Antibody variants against a bacterial ABM domain-containing protein

The target is a bacterial ABM domain-containing protein: MLVVVAVMKAKAGMEQELEKALKEMVPKVEAEKDTFVYTLHRAKKEPGKFLMYEKYTNKEALTQHSSTPYFMELFGKIGSMLDGAPVIDIYEDLVGIREKK

The starting antibody Fv has a heavy chain (HC) and a light chain (LC), each numbered sequentially: VH: QVQLQQSGPRLVRPSQTLSLTCAISGDSISREFSHWSWIRQSPSRGLEWLGRTFYEGKFHNDYAVSVKSRITVNPDTSRNQFTLQLNSVTPEDTALYYCARRVIGSDSDEDSALDYWGQGTLVTVSS VL: QSALTQPASVSGSPGQSITISCTGTSSDVGVEGDVNWYQQHPDKAPKVLLYEDSKRPSGVSSRFSGSKSGNTASLTISGLQAEDQADYHCSSVDIVNRPVFGGGTKLTVL

Structure prediction before any mutation:
């Protein structure tokens, strides 16, 4: 699987607006059959710093996700809220433990 | 087998609207995962993607930030074509304009390129 | 002005190999399988030369090869021929999957 880590920082005073916009995005991704994980995280010690952890079947699935109308709408909305460009890092799975419940 | 045929005026005066049409044969403008783009080329900027239209439940549009306030791309399913409108042109909009197709991959090994291009239309913006 | 950096010109003699670089970022060129190359002869539209960093469409000579290291993609033309004299464009995508282009490279065959 393809793993994406996207880190986004809000401008001072935009922390809650950025969080709200990112939270609203998450349910829209639910219908993407080849997106297996899409989890928003907030940094514990840095207000307005967020991490999206994402897993896709492959690069095609990532390309389809980033080409959706709601993804384009999100970035049109948050562009003015961000302190710098998002930092995007991409990984492939090597090995892991079973998901525990 | 897929062909993109361009048409439209080659001379446009400053402050007016540049309008071009791209007619599609051998494919459908409403085919899912097909993105229909306008691209321009000038000596000073090279190739520059301007915008696209694509069908996903309905038609959607997406535009380059540099022209977003002035551009419209309109699909026309009945004529199987799409148009470029660029408002408030200046001499800096003088360029060779292309339409092109990009198929976002539907199988496991593809990162789609702009595979079919129109013939190009040189548009001059001058008084 | 160009999102991706290419040399403005390169030159070589018939039979030599030349390489054209394309440098971007980890979010465009650095993405696996994401660089396309176009060949453009005078008065013609660009034509796909390579896709997915290194794959050749049917009808493209094996003299054209592609590679990528970090945020730099490379097009190599071996056994240079007179008809290879053209402009060469690299392309990738931005974070919202919009096409972005290099400034283009003019290849002169001496």

All structures and binding effects described here are computed, not measured.

Round 1 tries HC Gly105Tyr/HC Asp107Tyr/LC Ser26Ile. In CDR-H3, Gly105 grazes target Glu60 and Gln64, and Asp107 makes no lasting contact. Ser26, in CDR-L1, brushes target Ile88. True or false: the variant and the starting baseline are predicted to bind about equally?

Result: False; predicted binding is worse. No reliable pose emerges, so contacts cannot explain the loss, and no single replacement can be blamed.

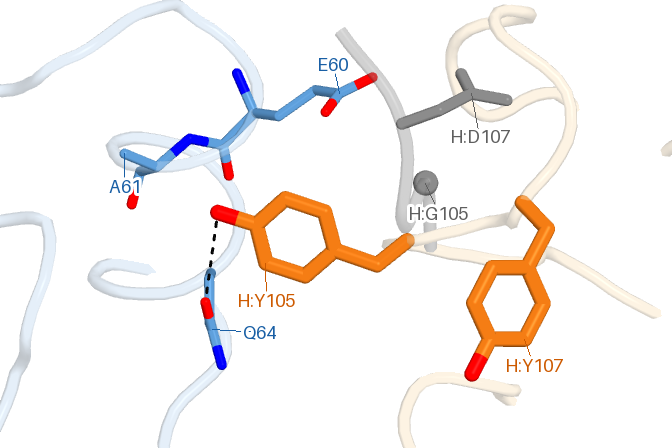
HC Gly105Tyr/HC Asp107Tyr, with old side chains in gray, new ones in orange, and target Glu60, Ala61 and Gln64 in blue. Throughout, dashed lines are the polar contacts of just the one model drawn; the text follows the consensus of the predictions, so the two can differ.

Round 2 tries HC Leu114Tyr, at a CDR-H3 position without stable target contact. Does it strengthen or weaken the modelled complex?

Result: It does neither, and leucine stays. Tyrosine also fails to engage the target, which probably explains the indifference.

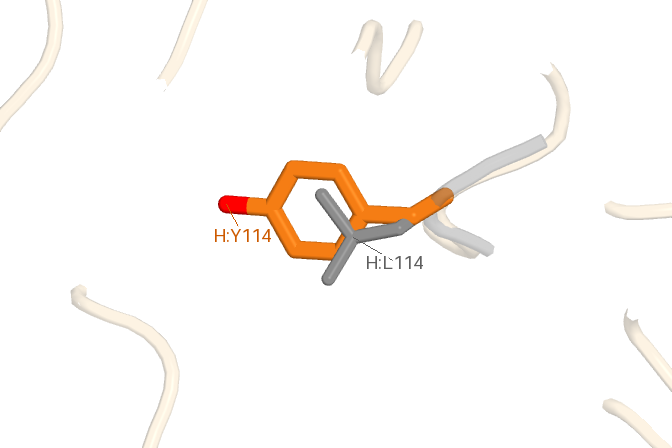
HC Leu114Tyr, with no target residue near enough to draw.

Round 3 tries LC Glu32Tyr in CDR-L1, where glutamate only skims target Lys59. Is the variant a stronger or weaker predicted binder than the baseline?

Result: Much stronger, and it becomes the baseline. Tyrosine rests against target Leu62 and Ser66, its ring probably burying surface that the charged glutamate leaves unused. The gain comes despite LC Glu52 now lying near the like charge of target Glu60.

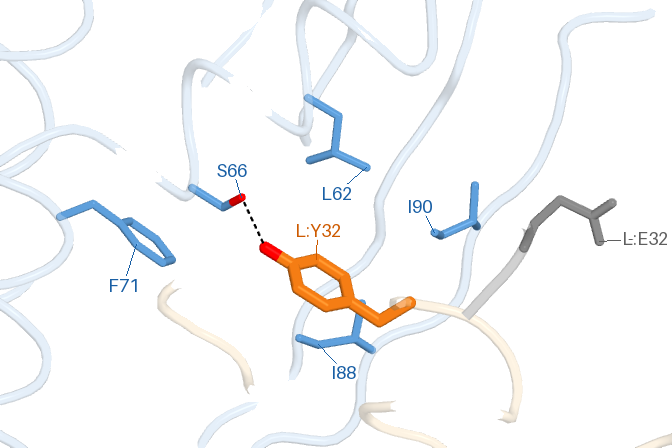
LC Glu32Tyr near target Leu62, Ser66 and Phe71, with the old binder overlaid on the new pose.

Round 4 tries HC Gly105Leu. In the current baseline, this glycine makes a backbone hydrogen bond with target Gln64. What is the likely effect?

Result: A large loss in predicted binding. Leucine meets target Glu60 and Gln64, but the hydrogen bond disappears and LC Tyr32 loses contact with target Leu62. Glycine may allow a close approach that a bulky side chain prevents.

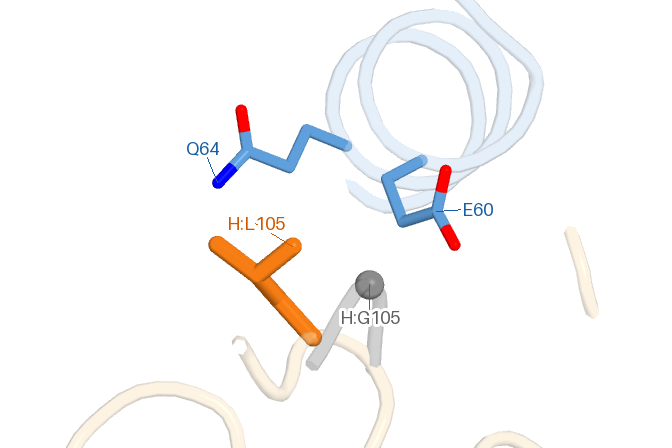
HC Gly105Leu beside target Glu60 and Gln64.

Round 5 tries LC Val31Phe/Tyr32Leu/Val96Leu. In CDR-L1, Val31 grazes target Ile88 and Ile90, while Tyr32 covers target Leu62 and Ser66. Val96, in CDR-L3, sits against target Phe71, Met72 and Phe75. True or false: predicted binding stays about level with the baseline?

Result: False; it is far worse, with no dependable pose. Losing the tyrosine ring or crowding either valine site could be responsible, but these effects cannot be separated.

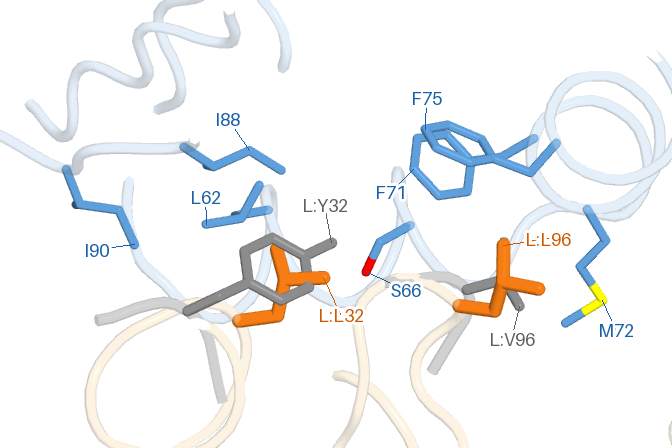
LC Tyr32Leu/Val96Leu near target Leu62, Ser66, Phe71, Met72 and Phe75.

Round 6 tries HC Glu56Phe in CDR-H2, where glutamate leans on target Pro69. Does it strengthen or weaken the modelled complex?

Result: It weakens it greatly. Aromatic rings often pair well with proline, but this variant has no trustworthy pose and the loss remains unexplained.

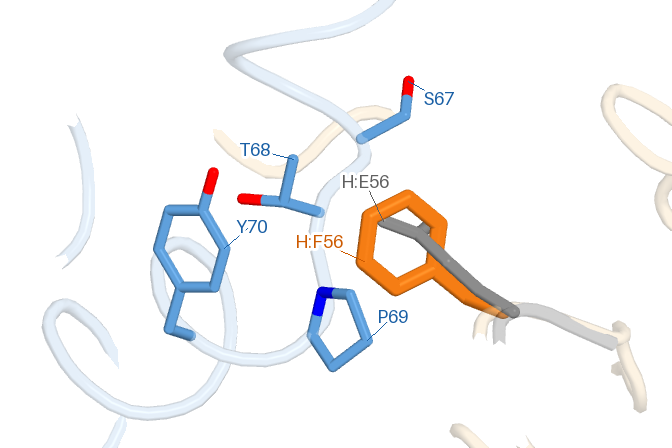
HC Glu56Phe overlaid on the earlier pose, near target Ser67, Thr68, Pro69 and Tyr70.

Round 7 tries LC Asn97Pro in CDR-L3. Asparagine hydrogen-bonds to target Ser66 and touches target Ser67. Is the variant a stronger or weaker predicted binder than the baseline?

Result: Much weaker, and its placement is uncertain. Proline cannot donate a hydrogen bond and restricts the backbone, either of which could matter here.

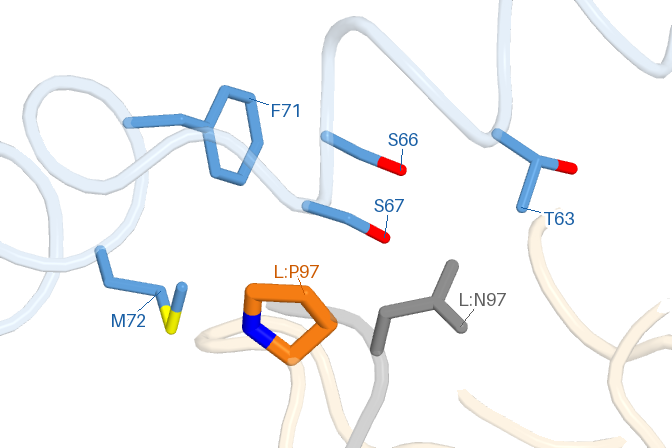
LC Asn97Pro near target Thr63, Ser66 and Ser67.

Round 8 tries LC Asn97Gln, replacing the same asparagine beside target Ser66 and Ser67. What is the likely effect?

Result: A gain in predicted binding, giving a new baseline. Glutamine keeps the hydrogen bond to target Ser66 and fits against target Thr63 as well as both serines. Its extra methylene seems to add reach while preserving an amide suited to this polar patch. LC Glu52 also no longer lies close to target Glu60.

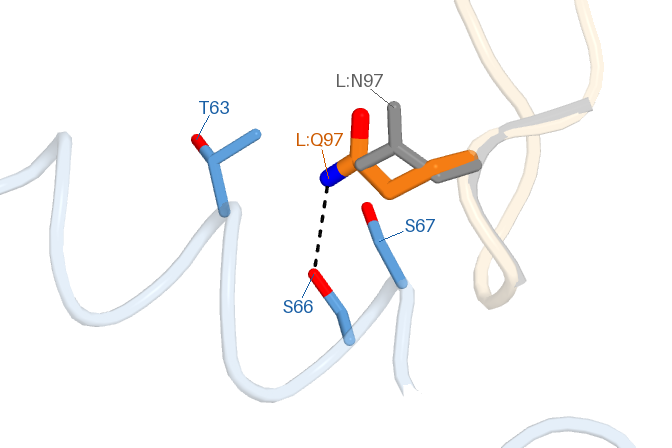
LC Asn97Gln near target Thr63, Ser66 and Ser67.

Round 9 tries LC Val96Lys, where valine nestles against target Phe71, Met72 and Phe75. True or false: the variant and the baseline are predicted to bind about equally?

Result: False; predicted binding is far worse. There is no reliable pose, but burying a charge among those nonpolar side chains would probably be costly.

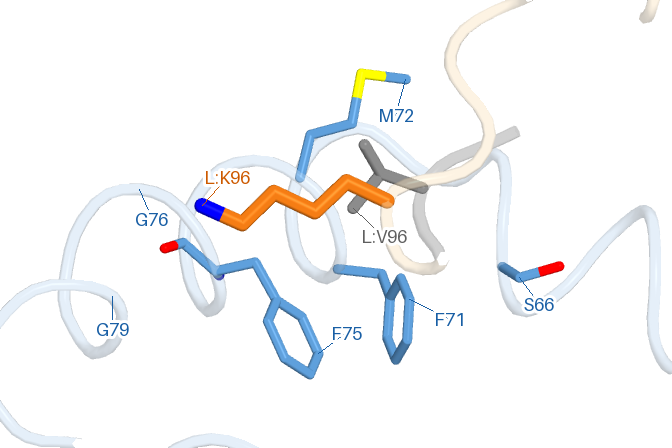
LC Val96Lys overlaid on the earlier pose, near target Phe71, Met72 and Phe75.

Round 10 tries HC Phe54Met in CDR-H2, where the ring spans target Pro69 and Met72. Does it strengthen or weaken the modelled complex?

Result: It weakens it. Methionine retains only target Met72, and HC Glu56 also loses target Pro69. The flat, rigid ring probably supports the proline better than a flexible chain does.

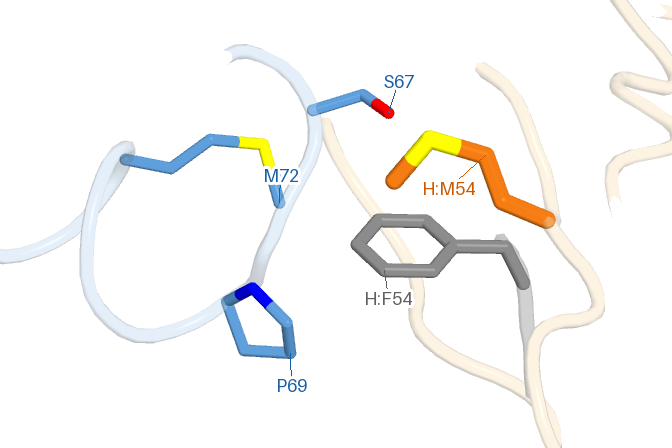
HC Phe54Met near target Ser67, Pro69 and Met72.

Round 11 tries HC Phe33Lys/Ser34Val/Val103Asn. Phe33, in CDR-H1, lies against target Gln64. Neither its neighbor Ser34 nor Val103, in CDR-H3, makes lasting target contact. Is the variant a stronger or weaker predicted binder than the baseline?

Result: Stronger, and all three replacements enter the baseline. Lysine still meets target Gln64, the other two remain out of steady contact, and HC Ile104 gains a backbone hydrogen bond to target Gln64. The loops may settle more favorably, though no one replacement can take the credit.

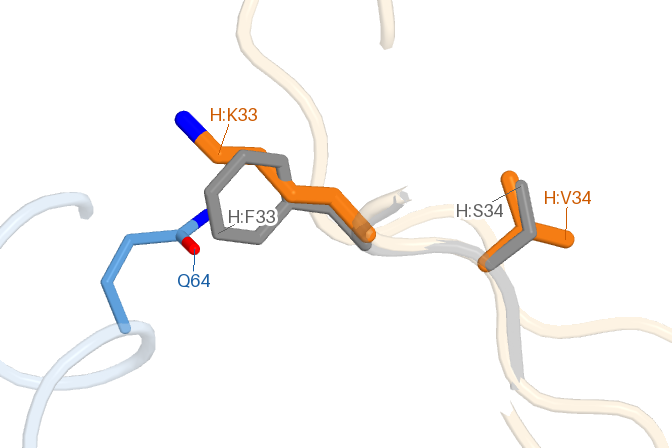
HC Phe33Lys/Ser34Val near target Gln64.

Round 12 tries HC His60Gly in CDR-H2, where histidine rests on target Pro69. What is the likely effect?

Result: A large drop in predicted binding. Glycine has no side chain to reach the proline, and its flexibility may also loosen the loop.

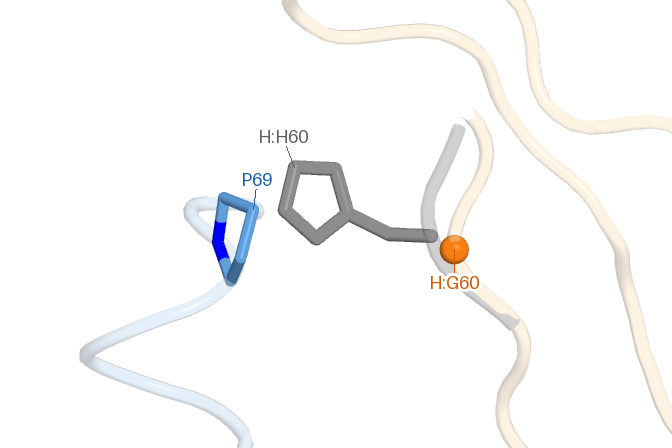
HC His60Gly near target Pro69.

Round 13 tries LC Ser27Gly in CDR-L1, where serine just brushes target Ala85. True or false: the variant and the baseline are predicted to bind about equally?

Result: True, and serine stays. The faint contact disappears, which suggests that it contributes little.

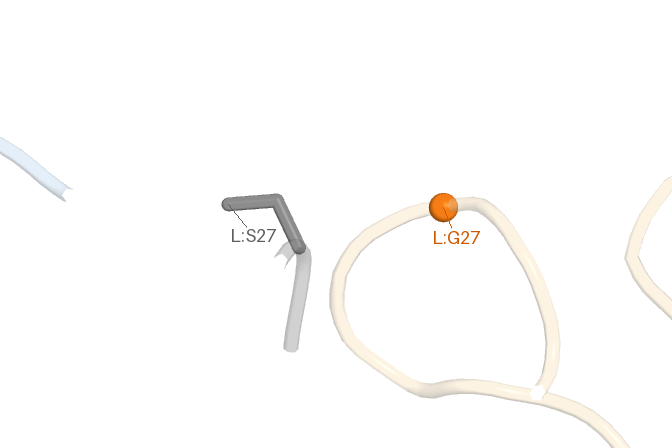
LC Ser27Gly, with the old binder overlaid on the new pose and no target residue near enough to draw.

Round 14 tries HC Lys33Phe/HC His35Phe/LC Gln97Met. In CDR-H1, Lys33 meets target Gln64 and His35 grazes target Ser67. LC Gln97 contacts target Thr63, Ser66 and Ser67, hydrogen-bonding to Ser66. Does the set strengthen or weaken the modelled complex?

Result: It weakens it greatly. The phenylalanines touch target Gln64 and Ser67 respectively, and methionine keeps glutamine's neighbors without its hydrogen bond. LC Tyr32 gains a hydrogen bond to target Ser66 but loses a backbone one to target Lys59. The missing amide is a plausible cause, although it is not tested alone.

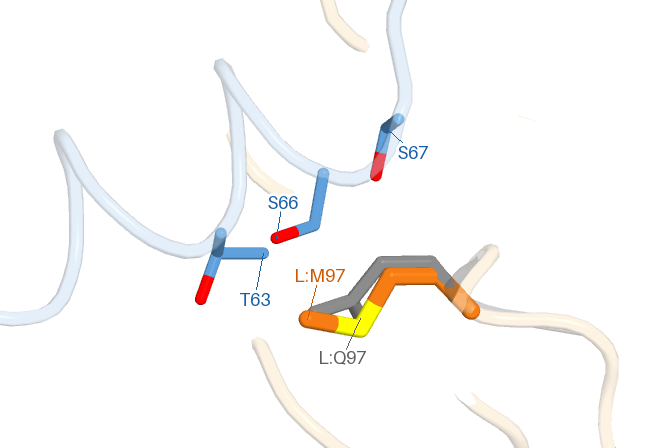
LC Gln97Met near target Thr63, Ser66 and Ser67.

Round 15 tries HC Ile104Val in CDR-H3. Isoleucine lies against target Thr63 and Gln64, with a backbone hydrogen bond to the latter. Is the variant a stronger or weaker predicted binder than the baseline?

Result: Neither; it is about on par, and isoleucine stays. Valine keeps only target Thr63, and HC Ser106 loses its backbone hydrogen bond to target Glu60. The contacts do not explain why these losses cost so little.

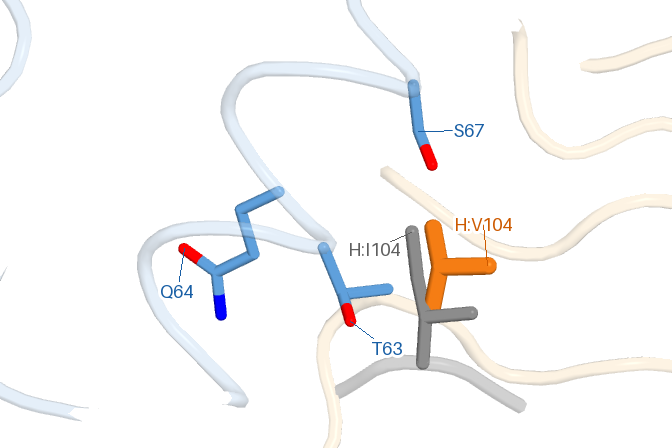
HC Ile104Val near target Thr63, Gln64 and Ser67.

Round 16 tries LC Asp34Thr in CDR-L1, where aspartate forms a salt bridge with target Lys59. What is the likely effect?

Result: A large loss in predicted binding. Neutral threonine scarcely reaches the lysine, and LC Tyr32 leaves target Lys59, Leu62 and Ser66 to contact and hydrogen-bond with target Asp89. The salt bridge may both attract the target and help position the tyrosine.

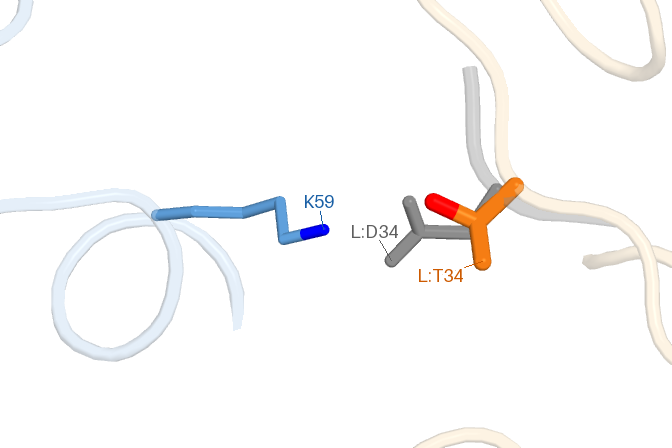
LC Asp34Thr near target Lys59.

Round 17 tries HC Glu56Tyr/HC Ile104Leu/LC Ile95Thr. Glu56 touches target Pro69, Ile104 meets target Thr63 and Gln64, and Ile95, in CDR-L3, sits among target Phe71, Phe75, Pro86 and Ile88. True or false: predicted binding stays about level with the baseline?

Result: True, and the baseline stands. Tyrosine spreads over target Thr68, Pro69 and Tyr70, leucine keeps only the backbone hydrogen bond to target Gln64, and threonine retains just the two phenylalanines. HC Phe54 loses target Pro69, and LC Gln97 loses target Thr63. Gains and losses may cancel.

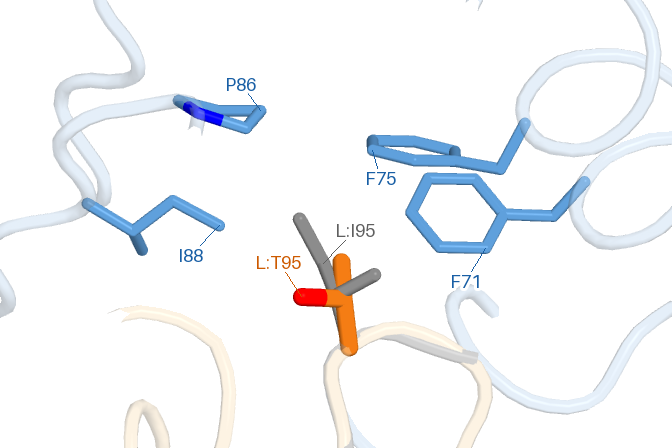
LC Ile95Thr near target Phe71, Phe75, Pro86 and Ile88.

The best design overall carries HC Phe33Lys/Ser34Val/Val103Asn and LC Glu32Tyr/Asn97Gln. It has a confidently modelled interface and is predicted to bind far better than the start.

Its sequence is: VH: QVQLQQSGPRLVRPSQTLSLTCAISGDSISREKVHWSWIRQSPSRGLEWLGRTFYEGKFHNDYAVSVKSRITVNPDTSRNQFTLQLNSVTPEDTALYYCARRNIGSDSDEDSALDYWGQGTLVTVSS VL: QSALTQPASVSGSPGQSITISCTGTSSDVGVYGDVNWYQQHPDKAPKVLLYEDSKRPSGVSSRFSGSKSGNTASLTISGLQAEDQADYHCSSVDIVQRPVFGGGTKLTVL

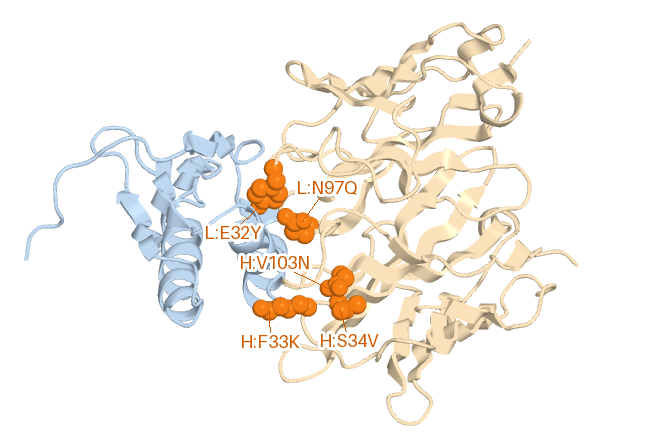
The final complex, with the target in pale blue, the binder in pale orange, and side chains that differ from the start as orange spheres.

What does this target want from a binder? On the light chain, the predictions favor a tyrosine at LC 32 against target Leu62 and Ser66, an acidic side chain at LC 34 for target Lys59, and glutamine's long amide at LC 97 along target Thr63, Ser66 and Ser67. They also favor a compact nonpolar residue at LC 96, which joins LC Ile95 in covering the hydrophobic patch around target Phe71 and Phe75.

On the heavy chain, they favor the rings of HC Phe54 and His60 around target Pro69, glycine at HC 105, and HC Lys33, Val34 and Asn103 as a set. HC 104, HC 114 and LC 27 tolerate the replacements tried. HC 56 is less clear, since phenylalanine alone fares badly while tyrosine is tolerated alongside other replacements.

The predictions argue against a positive charge at LC 96, proline at LC 97, bulk at HC 105, and removing either the salt bridge to target Lys59 or the rings beside target Pro69.